The target is acylphosphatase from Micrococcales.

Target sequence: MSIRVHVLVRGAVQGVGFRAAAEHAARDAGVAGFVRNRTDGTLEAALEGERADVDRVLELLRTGPDGAHVTGVEVEQVPLRDERSFAVR

Starting nanobody, numbered sequentially along the chain: QVQLVESGGGLVQAGGSLRLSCAASGLTLLIQAMGWFRQAPGKEREFVAAIDWGGRTEYADSVKGRFTISRDNSKNTQYLQMNSLKPEDTAVYYCAAKNSDFDLRDFENGYWGQGTQVTVSS

Structure prediction before any mutation:
Amino acid sequence: MSIRVHVLVRGAVQGVGFRAAAEHAARDAGVAGFVRNRTDGTLEAALEGERADVDRVLELLRTGPDGAHVTGVEVEQVPLRDERSFAVR
Amino acid sequence: QVQLVESGGGLVQAGGSLRLSCAASGLTLLIQAMGWFRQAPGKEREFVAAIDWGGRTEYADSVKGRFTISRDNSKNTQYLQMNSLKPEDTAVYYCAAKNSDFDLRDFENGYWGQGTQVTVSS
């Protein structure tokens, strides 16, 4: 069964290759949604897919790529959008 | 939804040890931090310890050096190892979890267990 989560990642998370890493992880896991940098310095993502696959991408978001420093993560379940691809915005 | 079940409470003599466990079930990928609070008779509920997904921890000053929180993410379970117990540690201990690991001392809007009694006799 598919789920969709909205994720906010705080810390030194912009300008460190995070969106590219998230895109790679999401596509490898077959997870749809998006990732973008917010003007408040956070990284925002939506992840939609099978629970185990979404969890795998979420593990990447919690740690970040080399160079990132994650100080906080927030995760909220949101309604499905039936997306088929993952976008960098 | 997330459900939390505590275990491991009981009666112990002062100076003894107990290990509390809290298992999470349901939509556990929402959990970014877990923690323990306690409430003694006639007192307000107070923070004891918390741990986030990455293993960052915080402790109340009154338990630092005596209690250790840990987490097994594969089992969605947290543990509280309580050493050198004192009569003032007597309380109901509550497991808590939340969808954010920001502010590890604040679980106000989180998920809560029903509590487990810890009694430390002199």
């Amino acid at each position: 069964m598919s789920i969709r989560v909205h994720v906010l990642v705080r810390g030194a998370v912009q300008g460190v290759g995070f969106r590219a890493a998230a895109e790679h992880a999401a596509r490898d896991a077959g997870v749809a949604g998006f990732v973008r940098n917010r003007t408040d310095g956070t990284l925002e993502a939506a992840l939609e897919g099978e629970r185990a696959d979404v969890d795998r991408v979420l593990e990447l978001l919690r740690t970040g790529p080399d160079g990132a420093h994650v100080t906080g993560v927030e995760v909220e379940q949101v309604p499905l959008r039936d997306e088929r691809s993952f976008a960098v915005r | 939804q997330v459900q939390l079940v505590e275990s491991g409470g009981g009666l112990v003599q002062a100076g003894g040890s107990l290990r509390l466990s809290c298992a999470a079930s349901g939509l556990t990928l929402l959990i970014q931090a877990m923690g323990w609070f306690r409430q003694a008779p006639g007192k307000e509920r107070e923070f004891v310890a918390a741990i986030d997904w990455g293993g960052r921890t915080e402790y109340a000053d009154s338990v630092k050096g005596r209690f250790t929180i840990s987490r097994d993410n594969s089992k969605n379970t947290q543990y509280l190892q309580m050493n050198s117990l004192k009569p003032e540690d007597t309380a109901v201990y509550y497991c808590a979890a939340k969808n954010s690991d920001f502010d590890l001392r604040d679980f106000e809007n989180g998920y809560w267990g029903q509590g487990t009694q810890v009694t430390v006799s002199s």

All structures and changes in binding described here are computed, not measured.

The first candidate makes three substitutions in the binder: L to E at position 29 in CDR1, and N to Y at position 99 and S to N at position 100 in CDR3. L29 rests against target I3, R51 and L58, and its backbone hydrogen-bonds to target R62. N99 bonds to the backbone of target V75, and S100 touches target E74. The combination is predicted to destabilize the complex, so the starting design remains the running best. No reliable binding pose emerges. A carboxylate may be poorly suited to the partly hydrophobic site of L29, but the three effects cannot be separated.

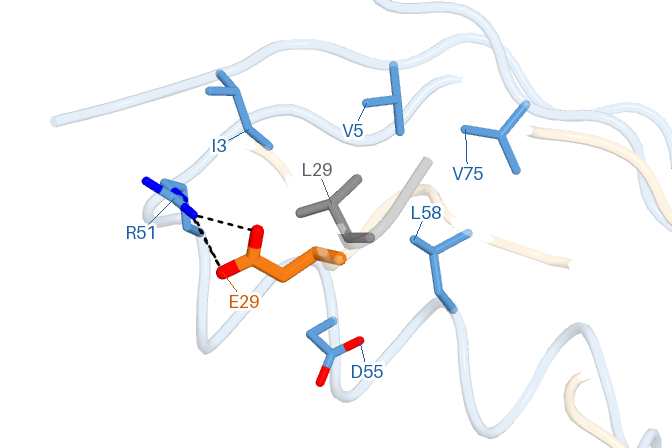
L to E at position 29 near target I3, R51 and L58, with the old side chain gray, the new one orange and target residues blue. Each close-up shows one of several predicted models, with close polar atoms joined by dashes; a bond that most other predictions lack is treated as absent in the text.

The second candidate changes L to F at position 30, a CDR1 residue lying across target strand residues V75, E76 and Q77. It is expected to be a much weaker binder and is dropped. Its placement on the target is uncertain, though a rigid aromatic ring is plausibly too bulky for the space that leucine occupies.

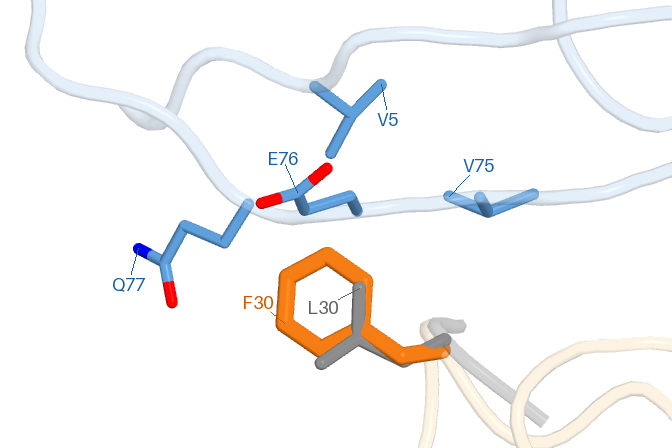
L to F at position 30, with target V75, E76 and Q77.

Three adjacent CDR1 substitutions follow: T to R at position 28, L to W at position 29 and L to P at position 30. T28 hydrogen-bonds to target R51, while the leucines cover the target surface from I3 and L58 to Q77. The candidate comes out far behind in the prediction and has no well-defined pose. Repulsion from target R51, the bulk of tryptophan and the backbone constraint of proline are all possible causes.

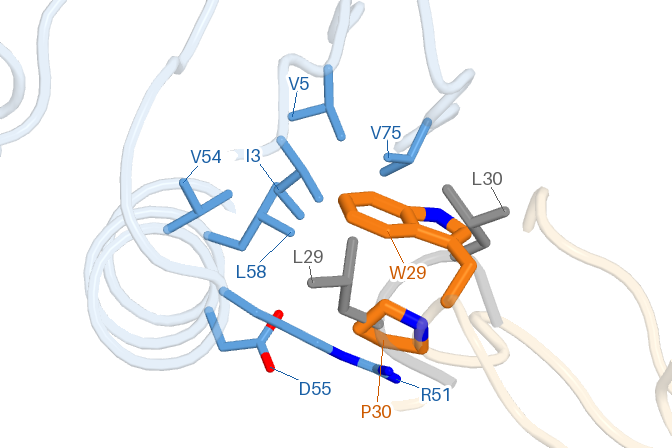
L to W at position 29 and L to P at position 30, with target I3, R51, L58 and V75.

The next candidate changes only L to R at position 29, replacing the leucine that contacts target I3, R51 and L58. This is predicted to destabilize the complex greatly and is not kept. The new contacts cannot be assigned with confidence. A likely explanation is that arginine gives up hydrophobic packing while bringing positive charge close to target R51 and R62.

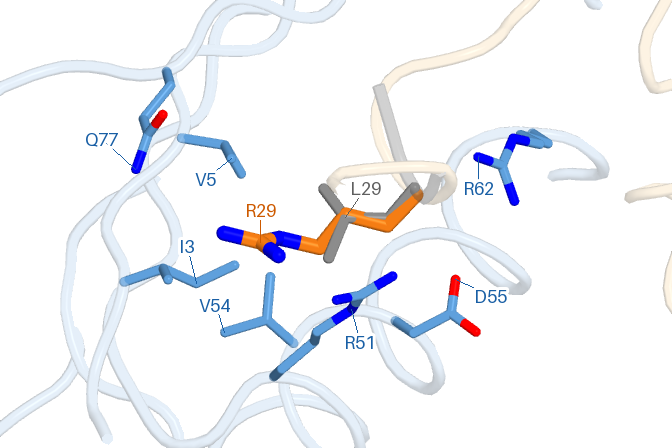
L to R at position 29, overlaid on the earlier design's pose, with target I3, R51, D55 and R62.

Substituting L to I at position 30 shifts the branch point of the side chain that meets target V75, E76 and Q77. The candidate comes out about level in the prediction, and the running best keeps leucine. I30 contacts only target V75, and binder L29 loses its contact with target L58. An aliphatic residue of this size against V75 appears to be sufficient.

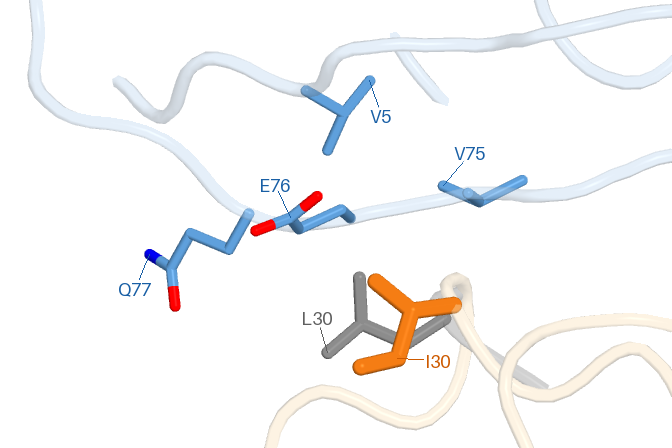
L to I at position 30, with target V75, E76 and Q77.

In CDR3, N to R at position 99 replaces a residue that bonds to the backbone of target V75 through both its main chain and its side chain. Predicted stability is essentially unchanged, and N99 stays. R99 preserves the main-chain bond and trades the side-chain bond for packing against V75, an exchange that seems to be roughly even.

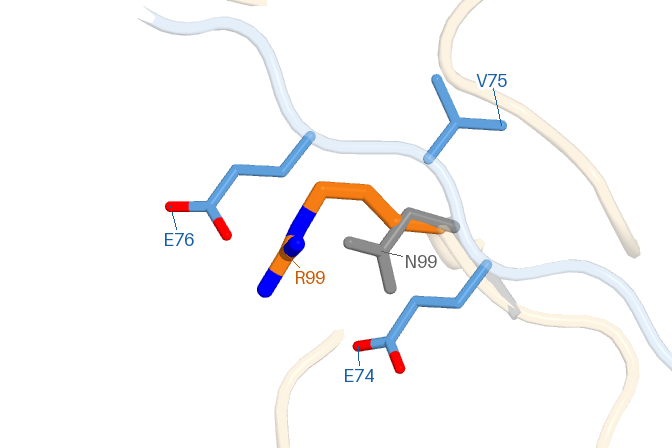
N to R at position 99, with target E74, V75 and E76.

Another candidate alters all three binder loops: I to V at position 31, R to N at position 56 and D to T at position 101. I31 grazes target R62, R56 bonds to the backbone of target T71, and D101 touches target G72 and bonds to the backbone of target V73. The set is predicted to stabilize the complex and becomes the running best. V31 and N56 make no persistent target contact, and binder L29 loses its backbone bond to target R62. T101, however, bonds to the V73 backbone through both its side chain and its main chain. Closer pairing with this strand could explain the gain, although no single substitution can be credited.

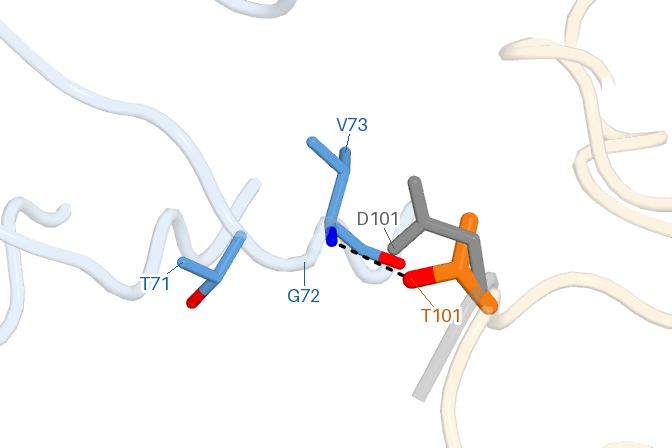
D to T at position 101, with target T71, G72 and V73.

On that background, F to W at position 102 enlarges a CDR3 ring that sits against target R10, G72 and V73. The candidate is expected to be a stronger binder and is carried forward as the running best. W102 retains those contacts and also reaches target E74. The broader indole probably covers more of the strand surface, and its electron-rich ring is generally a good partner for an arginine such as R10.

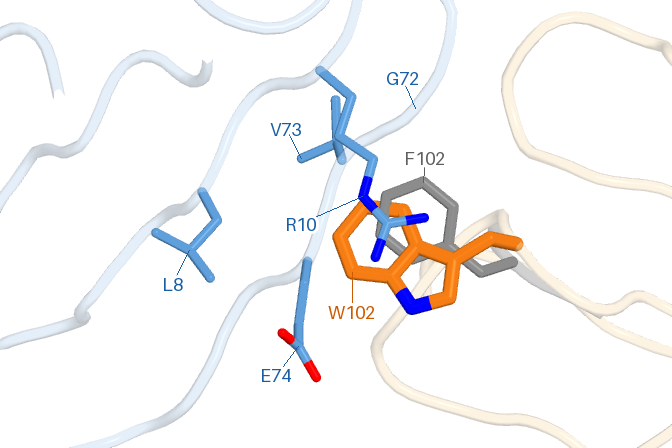
F to W at position 102, with target R10, G72, V73 and E74.

The following candidate combines L to F at position 27, L to P at position 29 and L to A at position 30. In the running best, L27 contacts target R51 and Q77, L29 contacts target I3 and L58, and L30 spans target V75 to Q77. A large destabilization is predicted, and the leucines are retained. F27 lies against target I3, V5 and Q77, P29 meets target R51, and A30 hardly reaches target V75. Binder N99 also stops packing against V75. The loop apparently settles into a poorer fit, with each substitution's share unknown.

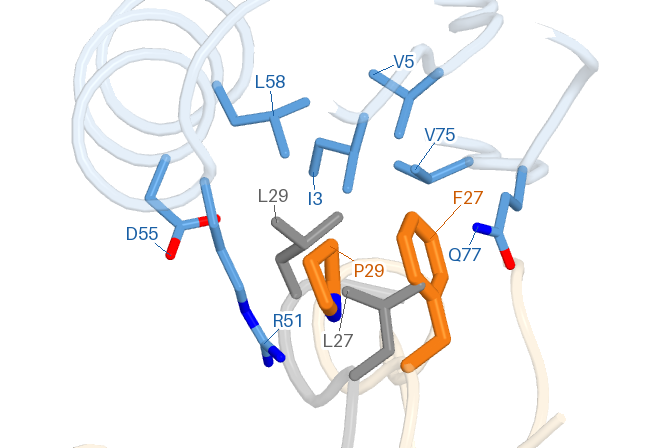
L to P at position 29 and L to F at position 27, with target I3, V5, R51, L58 and Q77.

Three starting residues are then restored together: N to R at position 56, T to D at position 101 and W to F at position 102. N56 has no lasting target contact, T101 pairs with target V73, and W102 covers target R10 and G72 to E74. The candidate falls far behind the running best in the prediction. R56 only brushes target T71, D101 keeps the bonds to V73 and touches G72, and binder W53 gains a contact with target E59. F102 reaches just R10 and G72. The smaller ring probably contributes to the loss, since the same position favors tryptophan when changed alone.

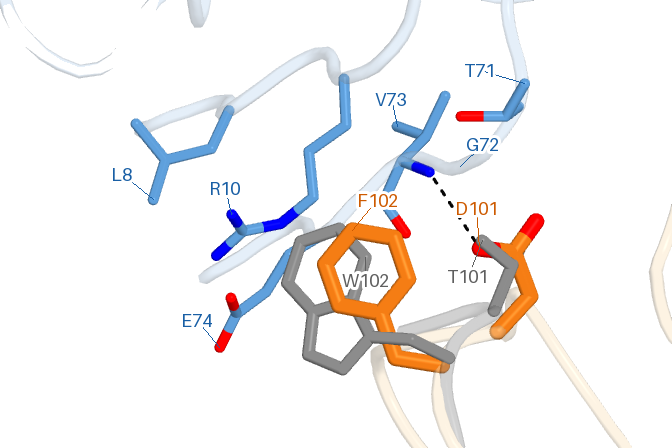
W to F at position 102 and T to D at position 101, with target R10, G72, V73 and E74.

Substituting Q to L at position 32 makes a CDR1 residue beside target V75 nonpolar. The result is expected to be a far weaker binder, so Q32 stays. L32 touches a longer stretch of the target, V75 through Q77, but binder G26 loses its backbone bond to target R51. The wider packing may come at the cost of displacing CDR1.

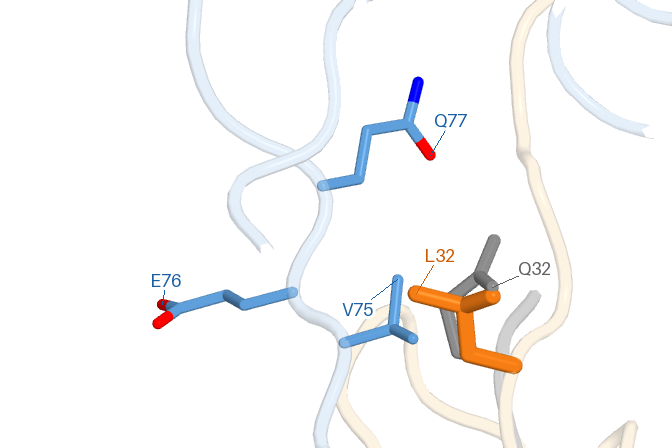
Q to L at position 32, with the old binder overlaid on the new pose beside target V75, E76 and Q77.

The next substitution is L to R at position 27, where leucine lies against target R51 and Q77. It is predicted to destabilize the complex substantially and is discarded. R27 keeps the contact with Q77 but not the one with R51. Leucine can pack along the nonpolar stem of that target arginine, whereas a second arginine is probably repelled.

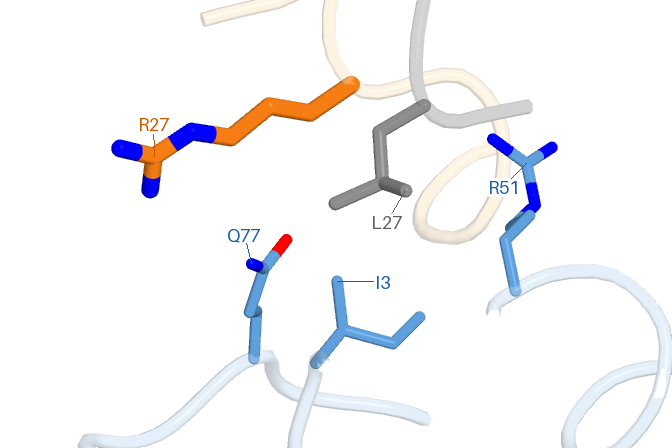
L to R at position 27, with target I3, R51 and Q77.

In CDR3, T to I at position 101 keeps a branched side chain but removes the hydroxyl that bonds to the backbone of target V73. This candidate comes out far behind in the prediction, and no dependable pose is found. Isoleucine cannot supply the side-chain bond and may shield polar backbone groups from water without offering them a partner.

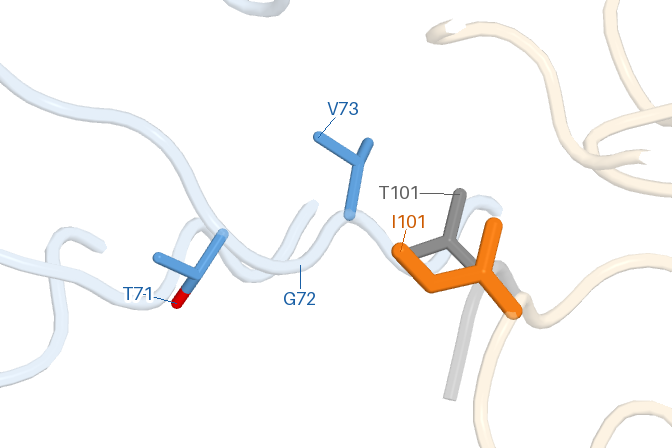
T to I at position 101, with target T71, G72 and V73.

A further candidate, T to L at position 101, replaces the same partner of target V73 with a side chain that branches farther from the backbone. It is expected to be a much weaker binder than the running best. Its pose is also unresolved. The similar results for leucine and isoleucine suggest that the loss of polarity matters more than the branching pattern.

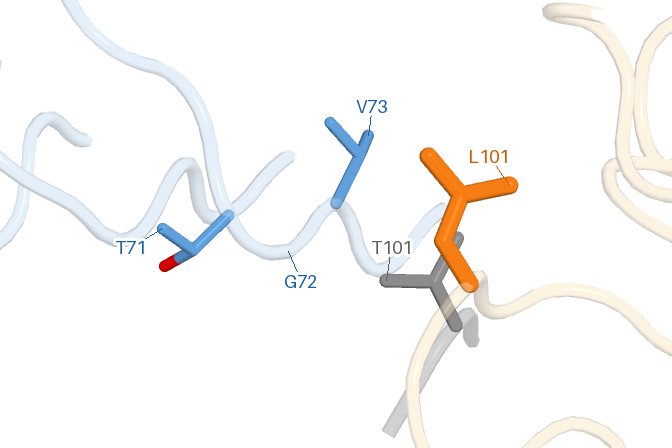
T to L at position 101, with target T71, G72 and V73.

With T to N at position 101, an amide takes the place of the hydroxyl bonded to target V73. The substitution is predicted to stabilize the complex and joins the running best. N101 maintains the main-chain and side-chain bonds to V73, adds a bond to the backbone of target T71 and rests against target G72. Binder Q32 also gains contact with V73. The amide, which carries both a donor and an acceptor, seems able to bridge backbone groups that threonine cannot span.

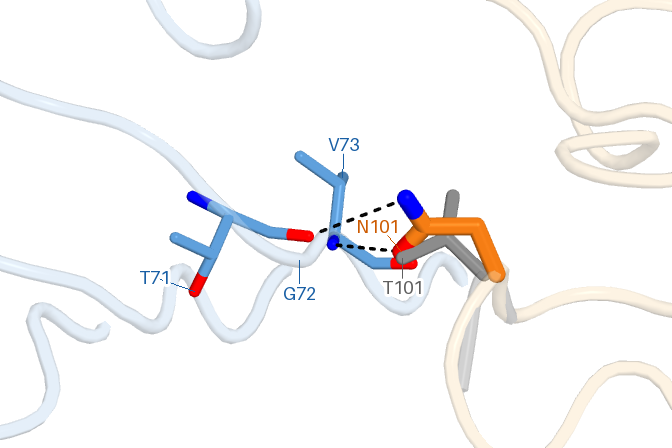
T to N at position 101, with target T71, G72 and V73.

Changing V to I at position 31 restores the starting residue at a CDR1 site that only skims target R62. Predicted binding is about the same, and the running best keeps V31. I31 makes an equally marginal contact, so the extra carbon probably has little to act on.

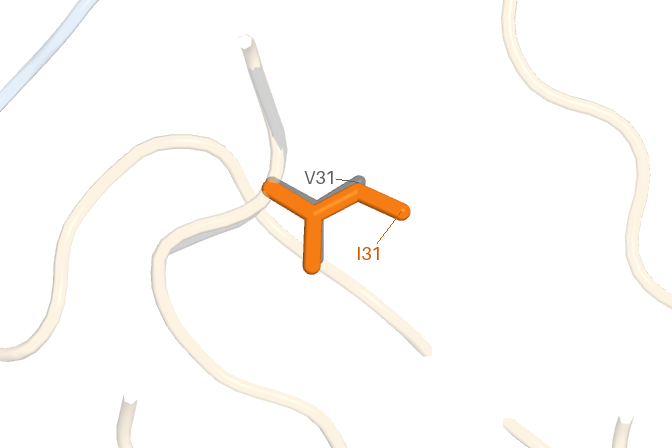
V to I at position 31, with no target residue near enough to be drawn.

The next candidate combines L to W at position 30, N to I at position 99 and W to D at position 102. L30 lies across target V75 to Q77, N99 bonds to and rests against target V75, and W102 covers target R10 and G72 to E74. The set is predicted to destabilize the complex greatly, leaving the running best unchanged. No trustworthy pose is available to show the new contacts. Extra bulk at position 30, the missing amide at 99 and the loss of the ring at 102 could each contribute, but their effects cannot be told apart.

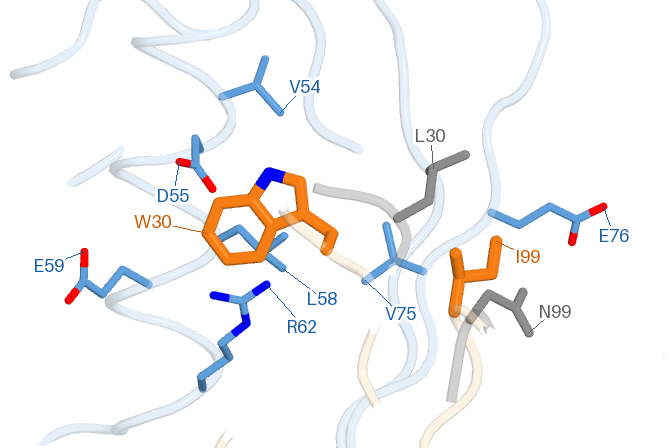
L to W at position 30 and N to I at position 99, overlaid on the earlier design's pose, with target L58, R62, V75 and E76.

Another CDR1 candidate changes G to M at position 26, where the glycine backbone hydrogen-bonds to target R51. It comes out far behind in the prediction and is not adopted. M26 has no stable target contact, and its neighbors lose interactions as well: L27 with target Q77, T28 with target R51 and L29 with target L58. Glycine likely permits a loop conformation that methionine cannot easily adopt.

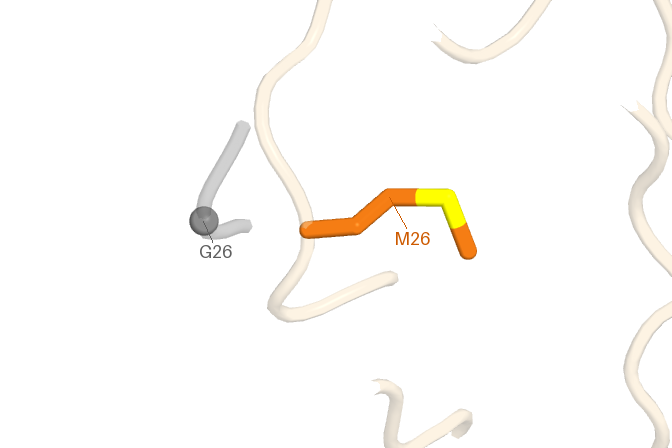
G to M at position 26, with no target residue near enough to be drawn.

The best design overall carries I to V at position 31, R to N at position 56, D to N at position 101 and F to W at position 102. It is expected to be a much stronger binder than the starting nanobody, and its interface is predicted with confidence.

Final sequence: QVQLVESGGGLVQAGGSLRLSCAASGLTLLVQAMGWFRQAPGKEREFVAAIDWGGNTEYADSVKGRFTISRDNSKNTQYLQMNSLKPEDTAVYYCAAKNSNWDLRDFENGYWGQGTQVTVSS

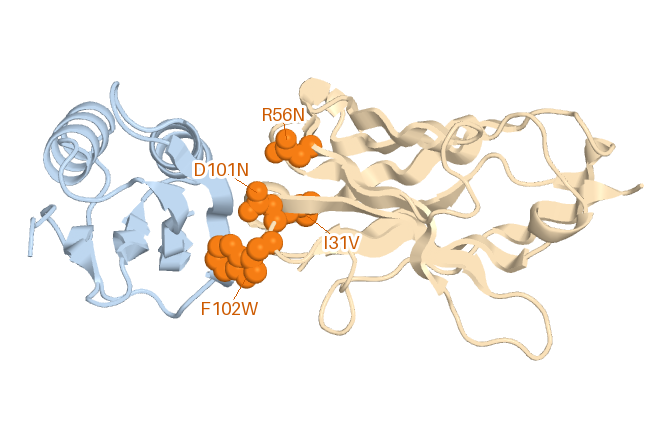
The whole final complex, with the target pale blue, the binder pale orange and the side chains that differ from the start as orange spheres.

The predictions favor a binder whose CDR3 pairs with the target strand from T71 to V75, using the main chain at positions 99 and 101. Position 101 does best with a small polar side chain that bonds to the target backbone, asparagine above all, and position 102 with a broad tryptophan ring over target R10 and G72 to E74. Position 99 accepts asparagine or arginine, and position 31 valine or isoleucine.

In CDR1, the predictions favor keeping G26 and T28, which bond to target R51, along with leucines at positions 27 and 29 against the target helix and leucine or isoleucine at position 30 against target V75. Binder Q32 and W53 complete the modelled interface at target R62 and V73. The substitutions to avoid, on the same computed evidence, are methionine at position 26, arginine at 27 or 29, an aromatic ring at 30, leucine at 32 and aliphatic side chains at 101.